The target is a (2Fe-2S) ferredoxin domain-containing protein from Rhodopseudomonas palustris, and the binder is a 72-residue minibinder. Every pose and every change in binding described here is computed from modelled structures; none is a laboratory measurement.

Target sequence: MDARHKAGHDGKRRKELAGFNGVDHPTRRDRPYMTIMPAKSSPTILRAKRPPPVLICGKCLSRIKDGKKLKQALKSELKQHAAVHGGKRAKLVITGCLGICPKRAVVTASAATLGRGEYVLVEERKEVEEAVTALMNQS
Starting binder sequence: SALYRLLRILEELGFDVIQVLRDYETGDWIIIARDEDGHVVIVEVNRKGYYLIQTENGQPIIIPAESEEDDD

The predicted pose of the binder on its target:
Amino acid sequence: MDARHKAGHDGKRRKELAGFNGVDHPTRRDRPYMTIMPAKSSPTILRAKRPPPVLICGKCLSRIKDGKKLKQALKSELKQHAAVHGGKRAKLVITGCLGICPKRAVVTASAATLGRGEYVLVEERKEVEEAVTALMNQS
Amino acid sequence: SALYRLLRILEELGFDVIQVLRDYETGDWIIIARDEDGHVVIVEVNRKGYYLIQTENGQPIIIPAESEEDDD
């Protein structure tokens, strides 16, 4: 072995070999750290401090004649939705293009709608209540 | 950086990163990723390093790396 190469950056530690098949440590069980867990009715859950954000395309928003009014209506409806359902308000986040560029609508999305392969297109303020219902629907 | 660390964690947990966006108001990164069950998560990454971890039940759990902020 060439002395100029330090056989990896730390070279002096022996634990590198144990890492690749590390689940097989001699004193540990056969990798089944998960299988030792007792059967319980519910897993340990760490609650999120706030729901995932609702995304709105900034480019679409800037093209719409009443974009500021539409944005404010969406924010207000998200606040009202949270109040009705007893949770924290999802933040409305303005982003770049979401991959769909309609001519006369603003593209919005949530984790739930994207999980369904859907985007919510909002053309005018009267659609906001239904749009937020779709954005927040976990089905 | 917090972005690279999160992207690596997401890949190790089996997420497929679909899109990386910017929050136009804060400059934070927005990551859209899909887990192995098809559920989508949206994670914000700022200099404090927020993380979203999908549980086995499919319910997202956010573990702030360094955050202590209130939403008040």
């Amino acid at each position: 072995m060439d002395a100029r190469h330090k056989a990896g950056h730390d070279g002096k530690r022996r634990k590198e070999l144990a890492g690749f098949n590390g689940v097989d440590h001699p004193t540990r069980r056969d990798r089944p750290y998960m299988t030792i867990m007792p059967a319980k009715s519910s897993p340990t859950i760490l609650r999120a401090k706030r729901p995932p954000p609702v995304l709105i395309c900034g480019k679409c928003l800037s093209r719409i004649k009443d974009g500021k009014k539409l944005k404010q209506a969406l924010k207000s409806e998200l606040k009202q939705h949270a109040a009705v359902h007893g949770g924290k308000r999802a933040k409305l986040v303005i982003t770049g293009c979401l991959g769909i560029c309609p001519k006369r609508a603003v593209v919005t999305a949530s984790a739930a709608t994207l999980g369904r392969g859907e985007y919510v297109l909002v053309e005018e303020r009267k659609e906001v209540e239904e749009a937020v219902t779709a954005l927040m629907n976990q089905s | 950086s917090a972005l690279y660390r999160l992207l690596r964690i997401l890949e190790e947990l089996g997420f497929d990163v679909i899109q990386v966006l910017r929050d136009y108001e804060t400059g934070d990164w927005i990551i859209i990723a899909r887990d192995e069950d098809g559920h989508v998560v949206i994670v914000e990454v700022n200099r404090k390093g927020y993380y979203l971890i999908q549980t086995e039940n499919g319910q997202p759990i956010i573990i702030p790396a360094e955050s202590e902020e209130d939403d008040d």

The starting design lays a β-sheet against the target. On binder strand 1, Q19 hydrogen-bonds to the backbone of the target's C97, while L21 and D23 rest on its T95 and V93. In the next loop, Y24 pairs backbone to backbone with the target's I94, and E25 forms a salt bridge with its K71. I30, I32, V40 and I42, on binder strands 2 and 3, cover a greasy patch including the target's L55, A111 and L114. E44 and D71 reach basic target residues, and I61 to I63 on strand 5 run along the target's I45 to A48. Each mutant below is built on the incumbent, the best design so far, and compared with it.

## Mutant 1: L21Y and E44M

With substitutions L21Y and E44M, computed binding goes down sharply, and the incumbent stays. In the incumbent, L21 sits against the target's T95, and E44 bridges to its R50 and K91 while touching P53. The model finds no reliable placement for the mutant, so its new contacts can't be read. One likely factor is charge: methionine can't replace glutamate's salt bridges.

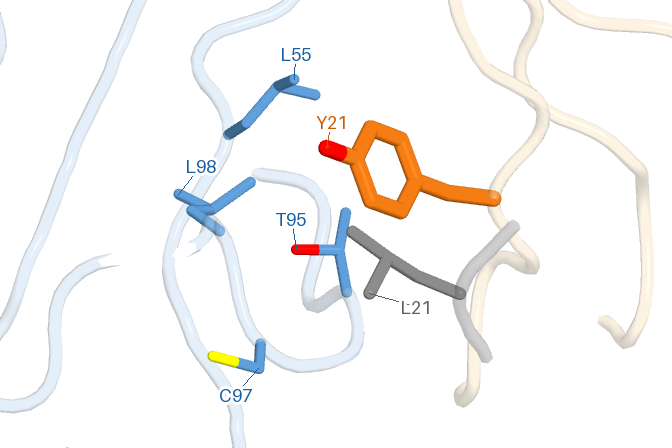
L21Y on binder strand 1, with the old side chain in gray, the new one in orange and the target's L55, T95, C97 and L98 in blue. Here and below, any dashes link polar atoms that lie close in one sampled model; some don't hold up in repeat predictions, and the text doesn't count them.

## Mutant 2: R22W, E25G and D71F

R22W, E25G and D71F together send computed binding down, so the incumbent is kept. W22 gains a backbone pairing with the target's G96, where R22 made only light contact. Against that, G25 loses the salt bridge to the target's K71, and F71 loses the one to R50. Giving up two acidic partners for basic target residues probably costs more than the new pairing returns, though the pose also moves.

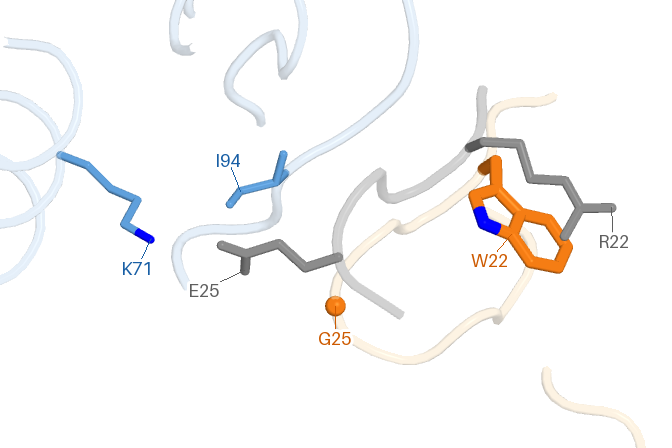
R22W and E25G beside the target's K71 and I94.

## Mutant 3: R22Y and E25L

This mutant carries R22Y and E25L, and its computed binding drops steeply; the incumbent is unchanged. R22 lies lightly against the target's I94, T95 and G96, while E25 holds K71 and leans on I94. No dependable pose emerges for the mutant. Leucine might suit I94, but it has no charge to offer K71, which may be part of the loss.

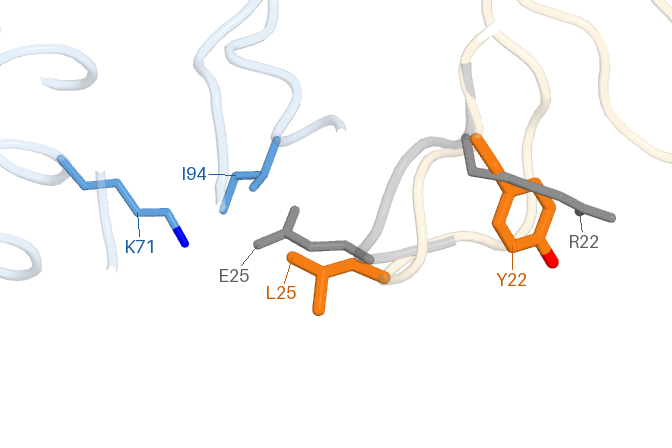
R22Y and E25L laid onto the earlier design's pose, near the target's K71 and I94.

## Mutant 4: I9W and Y24L

Substitutions I9W and Y24L raise computed binding, and this mutant becomes the incumbent. Position 9, on helix 1, has no steady target contact before or after. L24 keeps its backbone pairing with the target's I94 and still covers I94 and T95, but gives up Y24's contacts with G58 and G96. The pose shifts, R22 now pairs with G96 through the backbone, and Q19 reaches L98. Leucine's compact, nonpolar side chain plausibly suits I94, but the two substitutions aren't separated.

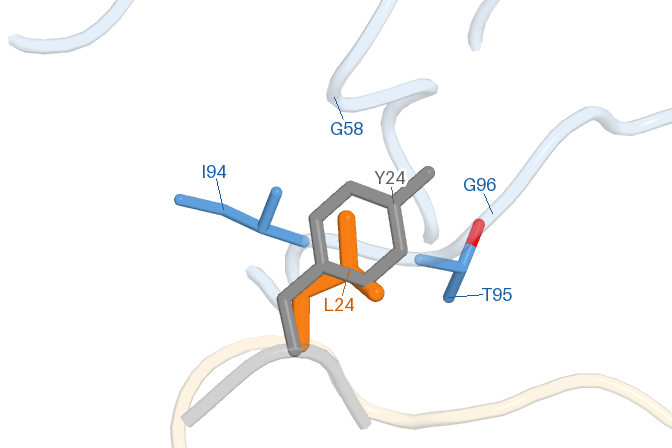
Y24L beside the target's G58, I94, T95 and G96, with the old binder laid onto the new pose.

## Mutant 5: R22G, I32Y and I61T

For R22G, I32Y and I61T, computed binding goes down sharply, leaving the incumbent in place. R22 had its backbone pairing with the target's G96, I32 sat against L55 and L114, and I61 made slight contact with I45 and L46. The mutant has no pose worth trusting. Perhaps tyrosine, larger and more polar than isoleucine, fits poorly against the two target leucines.

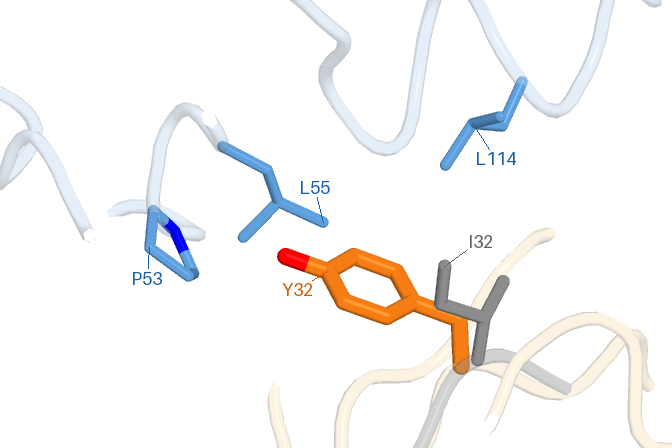
I32Y laid onto the earlier design's pose, near the target's P53, L55 and L114.

## Mutant 6: R34Y, E68I and D70E

Computed binding goes down with R34Y, E68I and D70E, and the incumbent holds. R34, on strand 2, hydrogen-bonds to the backbone of the target's L114 and G115; Y34 has no steady contact. Positions 68 and 70, in the binder's tail, touch nothing steadily in either design. The lost hydrogen bonds are the likeliest visible cause, although the pose shifts too.

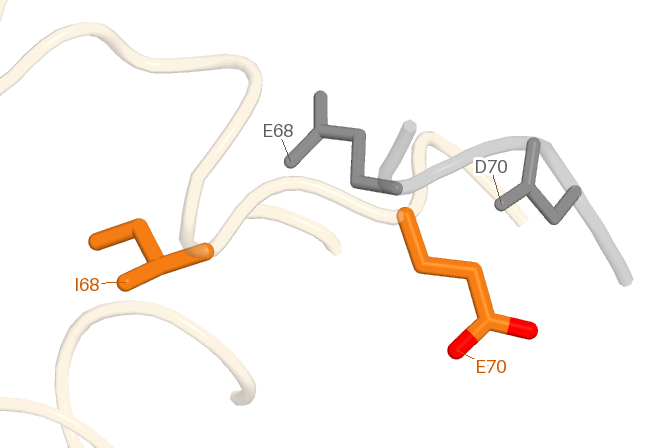
E68I and D70E in the binder's tail, with the old binder laid onto the new pose and no target residue close enough to be drawn.

## Mutant 7: D23L and E66F

D23L and E66F bring a steep fall in computed binding, so the incumbent remains. D23 sits against the target's V93 from strand 1, and E66 has no steady partner. The mutant can't be placed with confidence. A greasy leucine beside valine looks reasonable on paper, so the contacts don't explain this result.

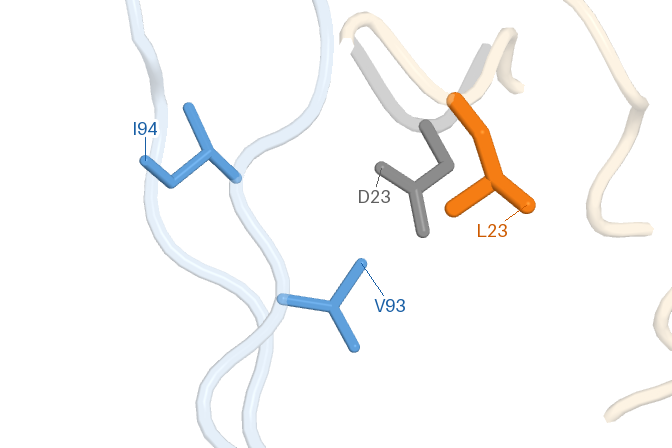
D23L laid onto the earlier design's pose, near the target's V93 and I94.

## Mutant 8: E25R and R34L

Here E25R and R34L lower computed binding, and the incumbent is retained. R25 loses the salt bridge to the target's K71 and only grazes I94; L34 loses R34's hydrogen bonds to the backbone of L114 and G115. Q19 also lets go of C97 and L98 as the pose shifts, while L24 gains G96. Placing a positive arginine where glutamate met a positive lysine is a probable contributor.

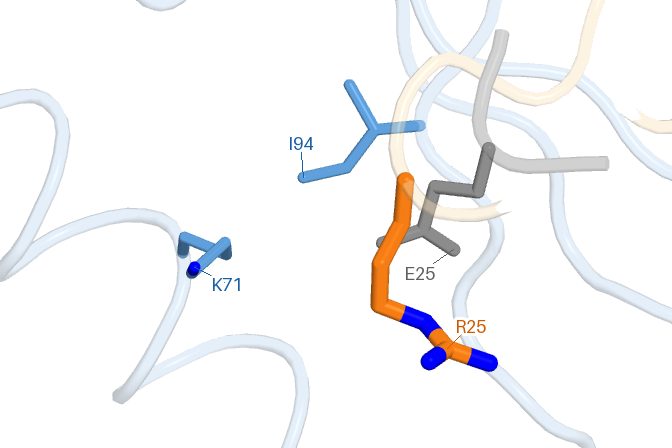
E25R near the target's K71 and I94.

## Mutant 9: Q54F, P60L and P64L

The substitutions Q54F, P60L and P64L take computed binding up, and the mutant becomes the incumbent. On strand 4, Q54 made slight contact with the target's R47, R50 and P52; F54 lies firmly against P52 and P53. On strand 5, L60 gains a backbone pairing with A48 and covers R50, while L64 lightly meets S42, P43 and I45. As the pose shifts, L13 reaches P38, Y50 reaches I45 and E56 reaches A111, though I42 leaves L55. A flat aromatic ring against prolines is a sensible match, but the credit can't be divided among the three.

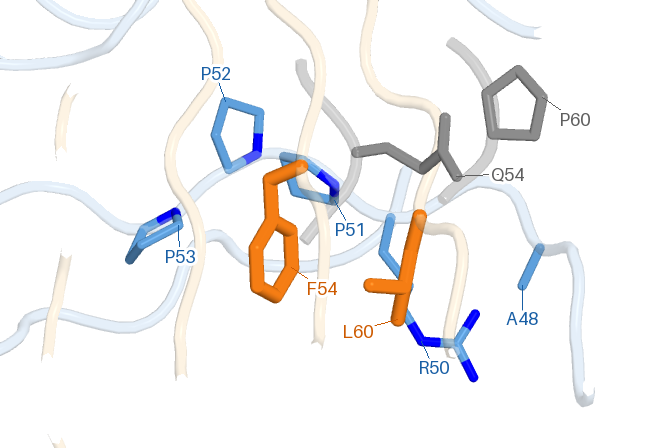
Q54F and P60L near the target's A48, R50, P51, P52 and P53, with the old binder laid onto the new pose.

## Mutant 10: D23N, I61E and E66P

D23N, I61E and E66P push computed binding up, giving a new incumbent. N23 keeps D23's contact with the target's V93, and position 66 stays marginal. The clear change is on strand 5: I61 only brushed T44, L46 and R47, whereas E61 hydrogen-bonds to T44 and forms a salt bridge with R47. Opposite charges meeting there probably help, though the substitutions were made together.

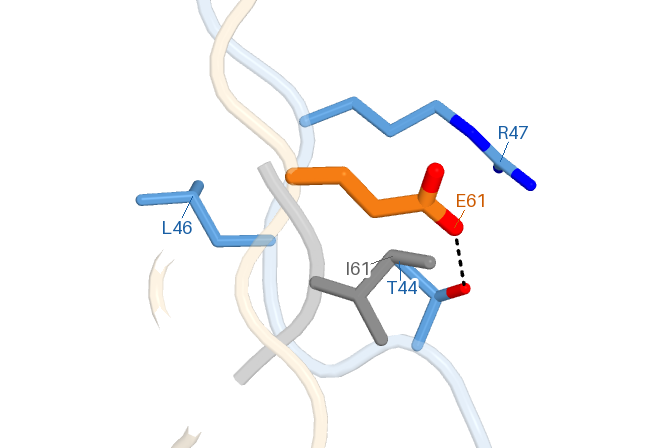
I61E near the target's T44, L46 and R47.

## Mutant 11: T55D, N57E and I63V

With T55D, N57E and I63V, computed binding goes down; the incumbent stands. D55 trades a faint contact with the target's P52 for one with A111, E57 settles against Q138, and V63 loses S42. The pose shifts: V40 gains G115 and I42 gains L55 and S110, but Y50 leaves I45, and G58 and L60 lose their backbone pairings with R50 and A48. Those two lost hydrogen bonds may outweigh the gains.

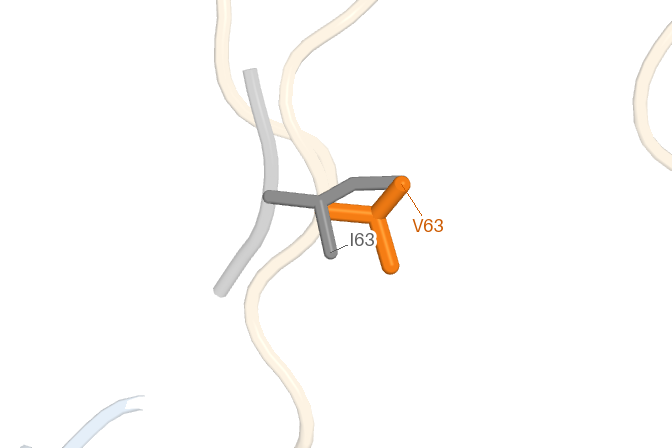
I63V on binder strand 5, with the old binder laid onto the new pose and no target residue close enough to be drawn.

## Mutant 12: Q19M, N23D and L60R

Q19M, N23D and L60R cause a large fall in computed binding, and the incumbent is kept. M19 gives up the hydrogen bond to the backbone of the target's C97 and sits on L98 instead; D23 still meets V93. R60 loses L60's pairing with A48 and its contact with R50, and now lies near R47. Two positive arginines close together are a likely penalty. E25 regains K71 and V40 gains G115, but R22 and L24 lose G96, and Y50 loses I45.

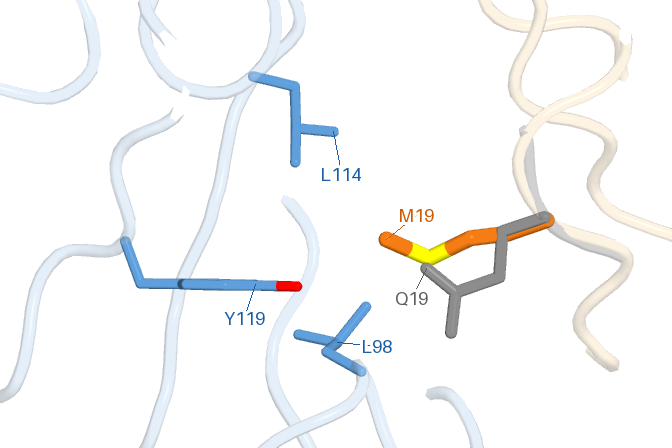
Q19M near the target's L98, L114 and Y119, with the old binder laid onto the new pose.

## Mutant 13: R34F and I63K

For R34F and I63K, computed binding holds about level, so the incumbent isn't replaced. F34 loses the hydrogen bond to the backbone of the target's L114. K63, by contrast, keeps S42, adds P38, and hydrogen-bonds to T44 and the backbone of S42. E56 leaves A111 as the pose shifts. The polar gains at 63 may offset the loss at 34.

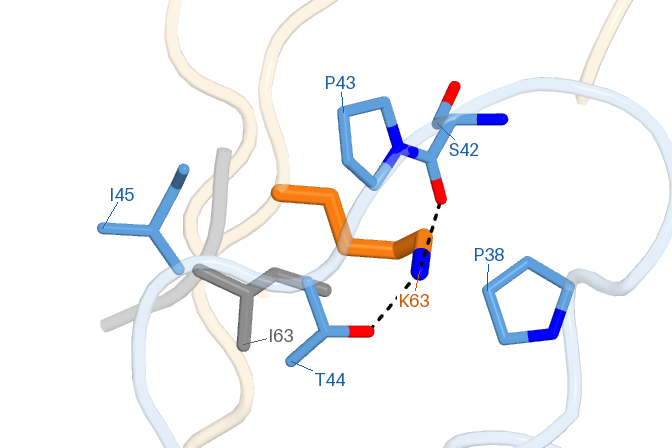
I63K near the target's P38, S42, P43, T44 and I45.

## Mutant 14: Q19R, N57E and Q59N

Q19R, N57E and Q59N leave computed binding essentially unchanged, and the incumbent stays. R19 swaps the hydrogen bond to C97's backbone for one to L98's, and also covers L98. E57 still only skims the target's Q138, N59 gains a hydrogen bond to K49, and L24 loses G96. Arginine, like glutamine, is polar enough to keep a hydrogen bond here, which may be why little changes.

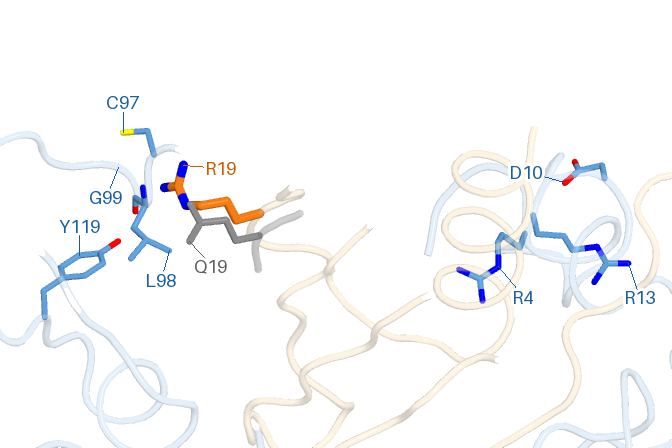
Q19R near the target's R4, D10, R13, C97, L98, G99 and Y119.

## Mutant 15: Q19R, N23D and N57E

The set Q19R, N23D and N57E also gives no real change in computed binding, and the incumbent remains. R19 again bonds to the backbone of the target's L98, D23 keeps V93, and E57 stays marginal at Q138. E25 regains its salt bridge with K71 and V40 gains G115, while L24 loses G96. These gains and losses may roughly cancel.

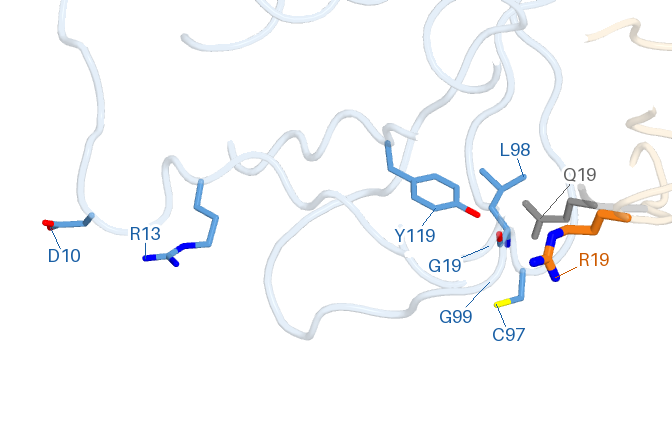
Q19R near the target's D10, R13, G19, C97, L98, G99 and Y119.

## Mutant 16: L3I, L24H and I63T

L3I, L24H and I63T drop computed binding sharply, and the incumbent stands. Position 3 has no steady contact in either design. H24 keeps the pairing with the target's I94 and adds a hydrogen bond to G96's backbone; T63 trades S42 for P43 and I45. W9, I30 and V40 gain P43, L55 and G115, but R22 loses its G96 pairing, I42 loses P53 and Y50 loses I45. A more polar histidine may suit the I94 surface less well than leucine.

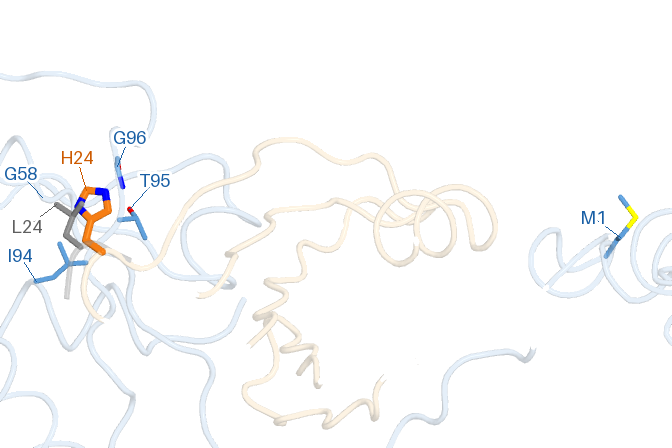
L24H near the target's M1, G58, I94, T95 and G96.

## The best design and what the target wants

The best design is mutant 10, whose computed binding is far above the starting design's and whose modelled interface is confident.

Final binder sequence: SALYRLLRWLEELGFDVIQVLRNLETGDWIIIARDEDGHVVIVEVNRKGYYLIFTENGQLEIILAPSEEDDD

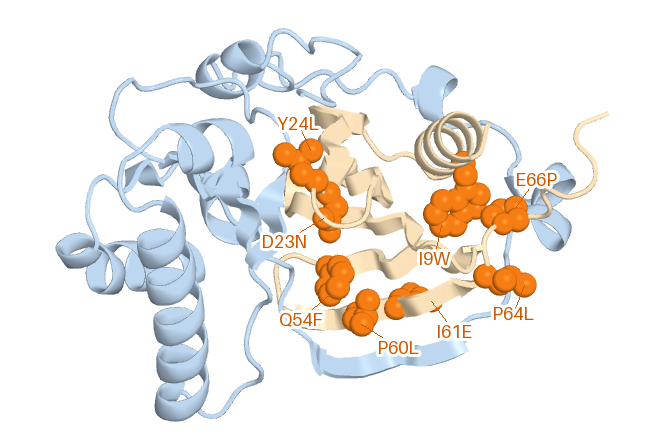
The whole final complex, with the target in pale blue, the binder in pale orange and the side chains that differ from the start as orange spheres.

The predictions favor a binder that lines its strands along the target's I45 to R50 and I94 to G96, pairing through the backbone at R22, L24, G58, L60 and I62. Position 24 favors a nonpolar leucine. I32, V40 and I42 supply a greasy face for the target's L55, P53, A111 and L114, and F54 covers its prolines.

Charge matters around this face. Acidic side chains suit the basic target residues: E61 meets R47, and E25 lies near K71. Every mutant that replaces E25 scores lower, though always alongside other substitutions. An added positive charge at 60, near R47, is best avoided. Position 19 favors a polar side chain, with glutamine and arginine both serving; methionine appears only in a mutant that falls sharply, for which L60R may be to blame.

Other positions are less settled. R34's hydrogen bond looks useful, yet R34F comes out level when paired with I63K. At 23, asparagine and aspartate both appear tolerated, while leucine appears only in a failed combination. At 63, lysine holds level, but valine and threonine come with losses that can't be pinned on them alone.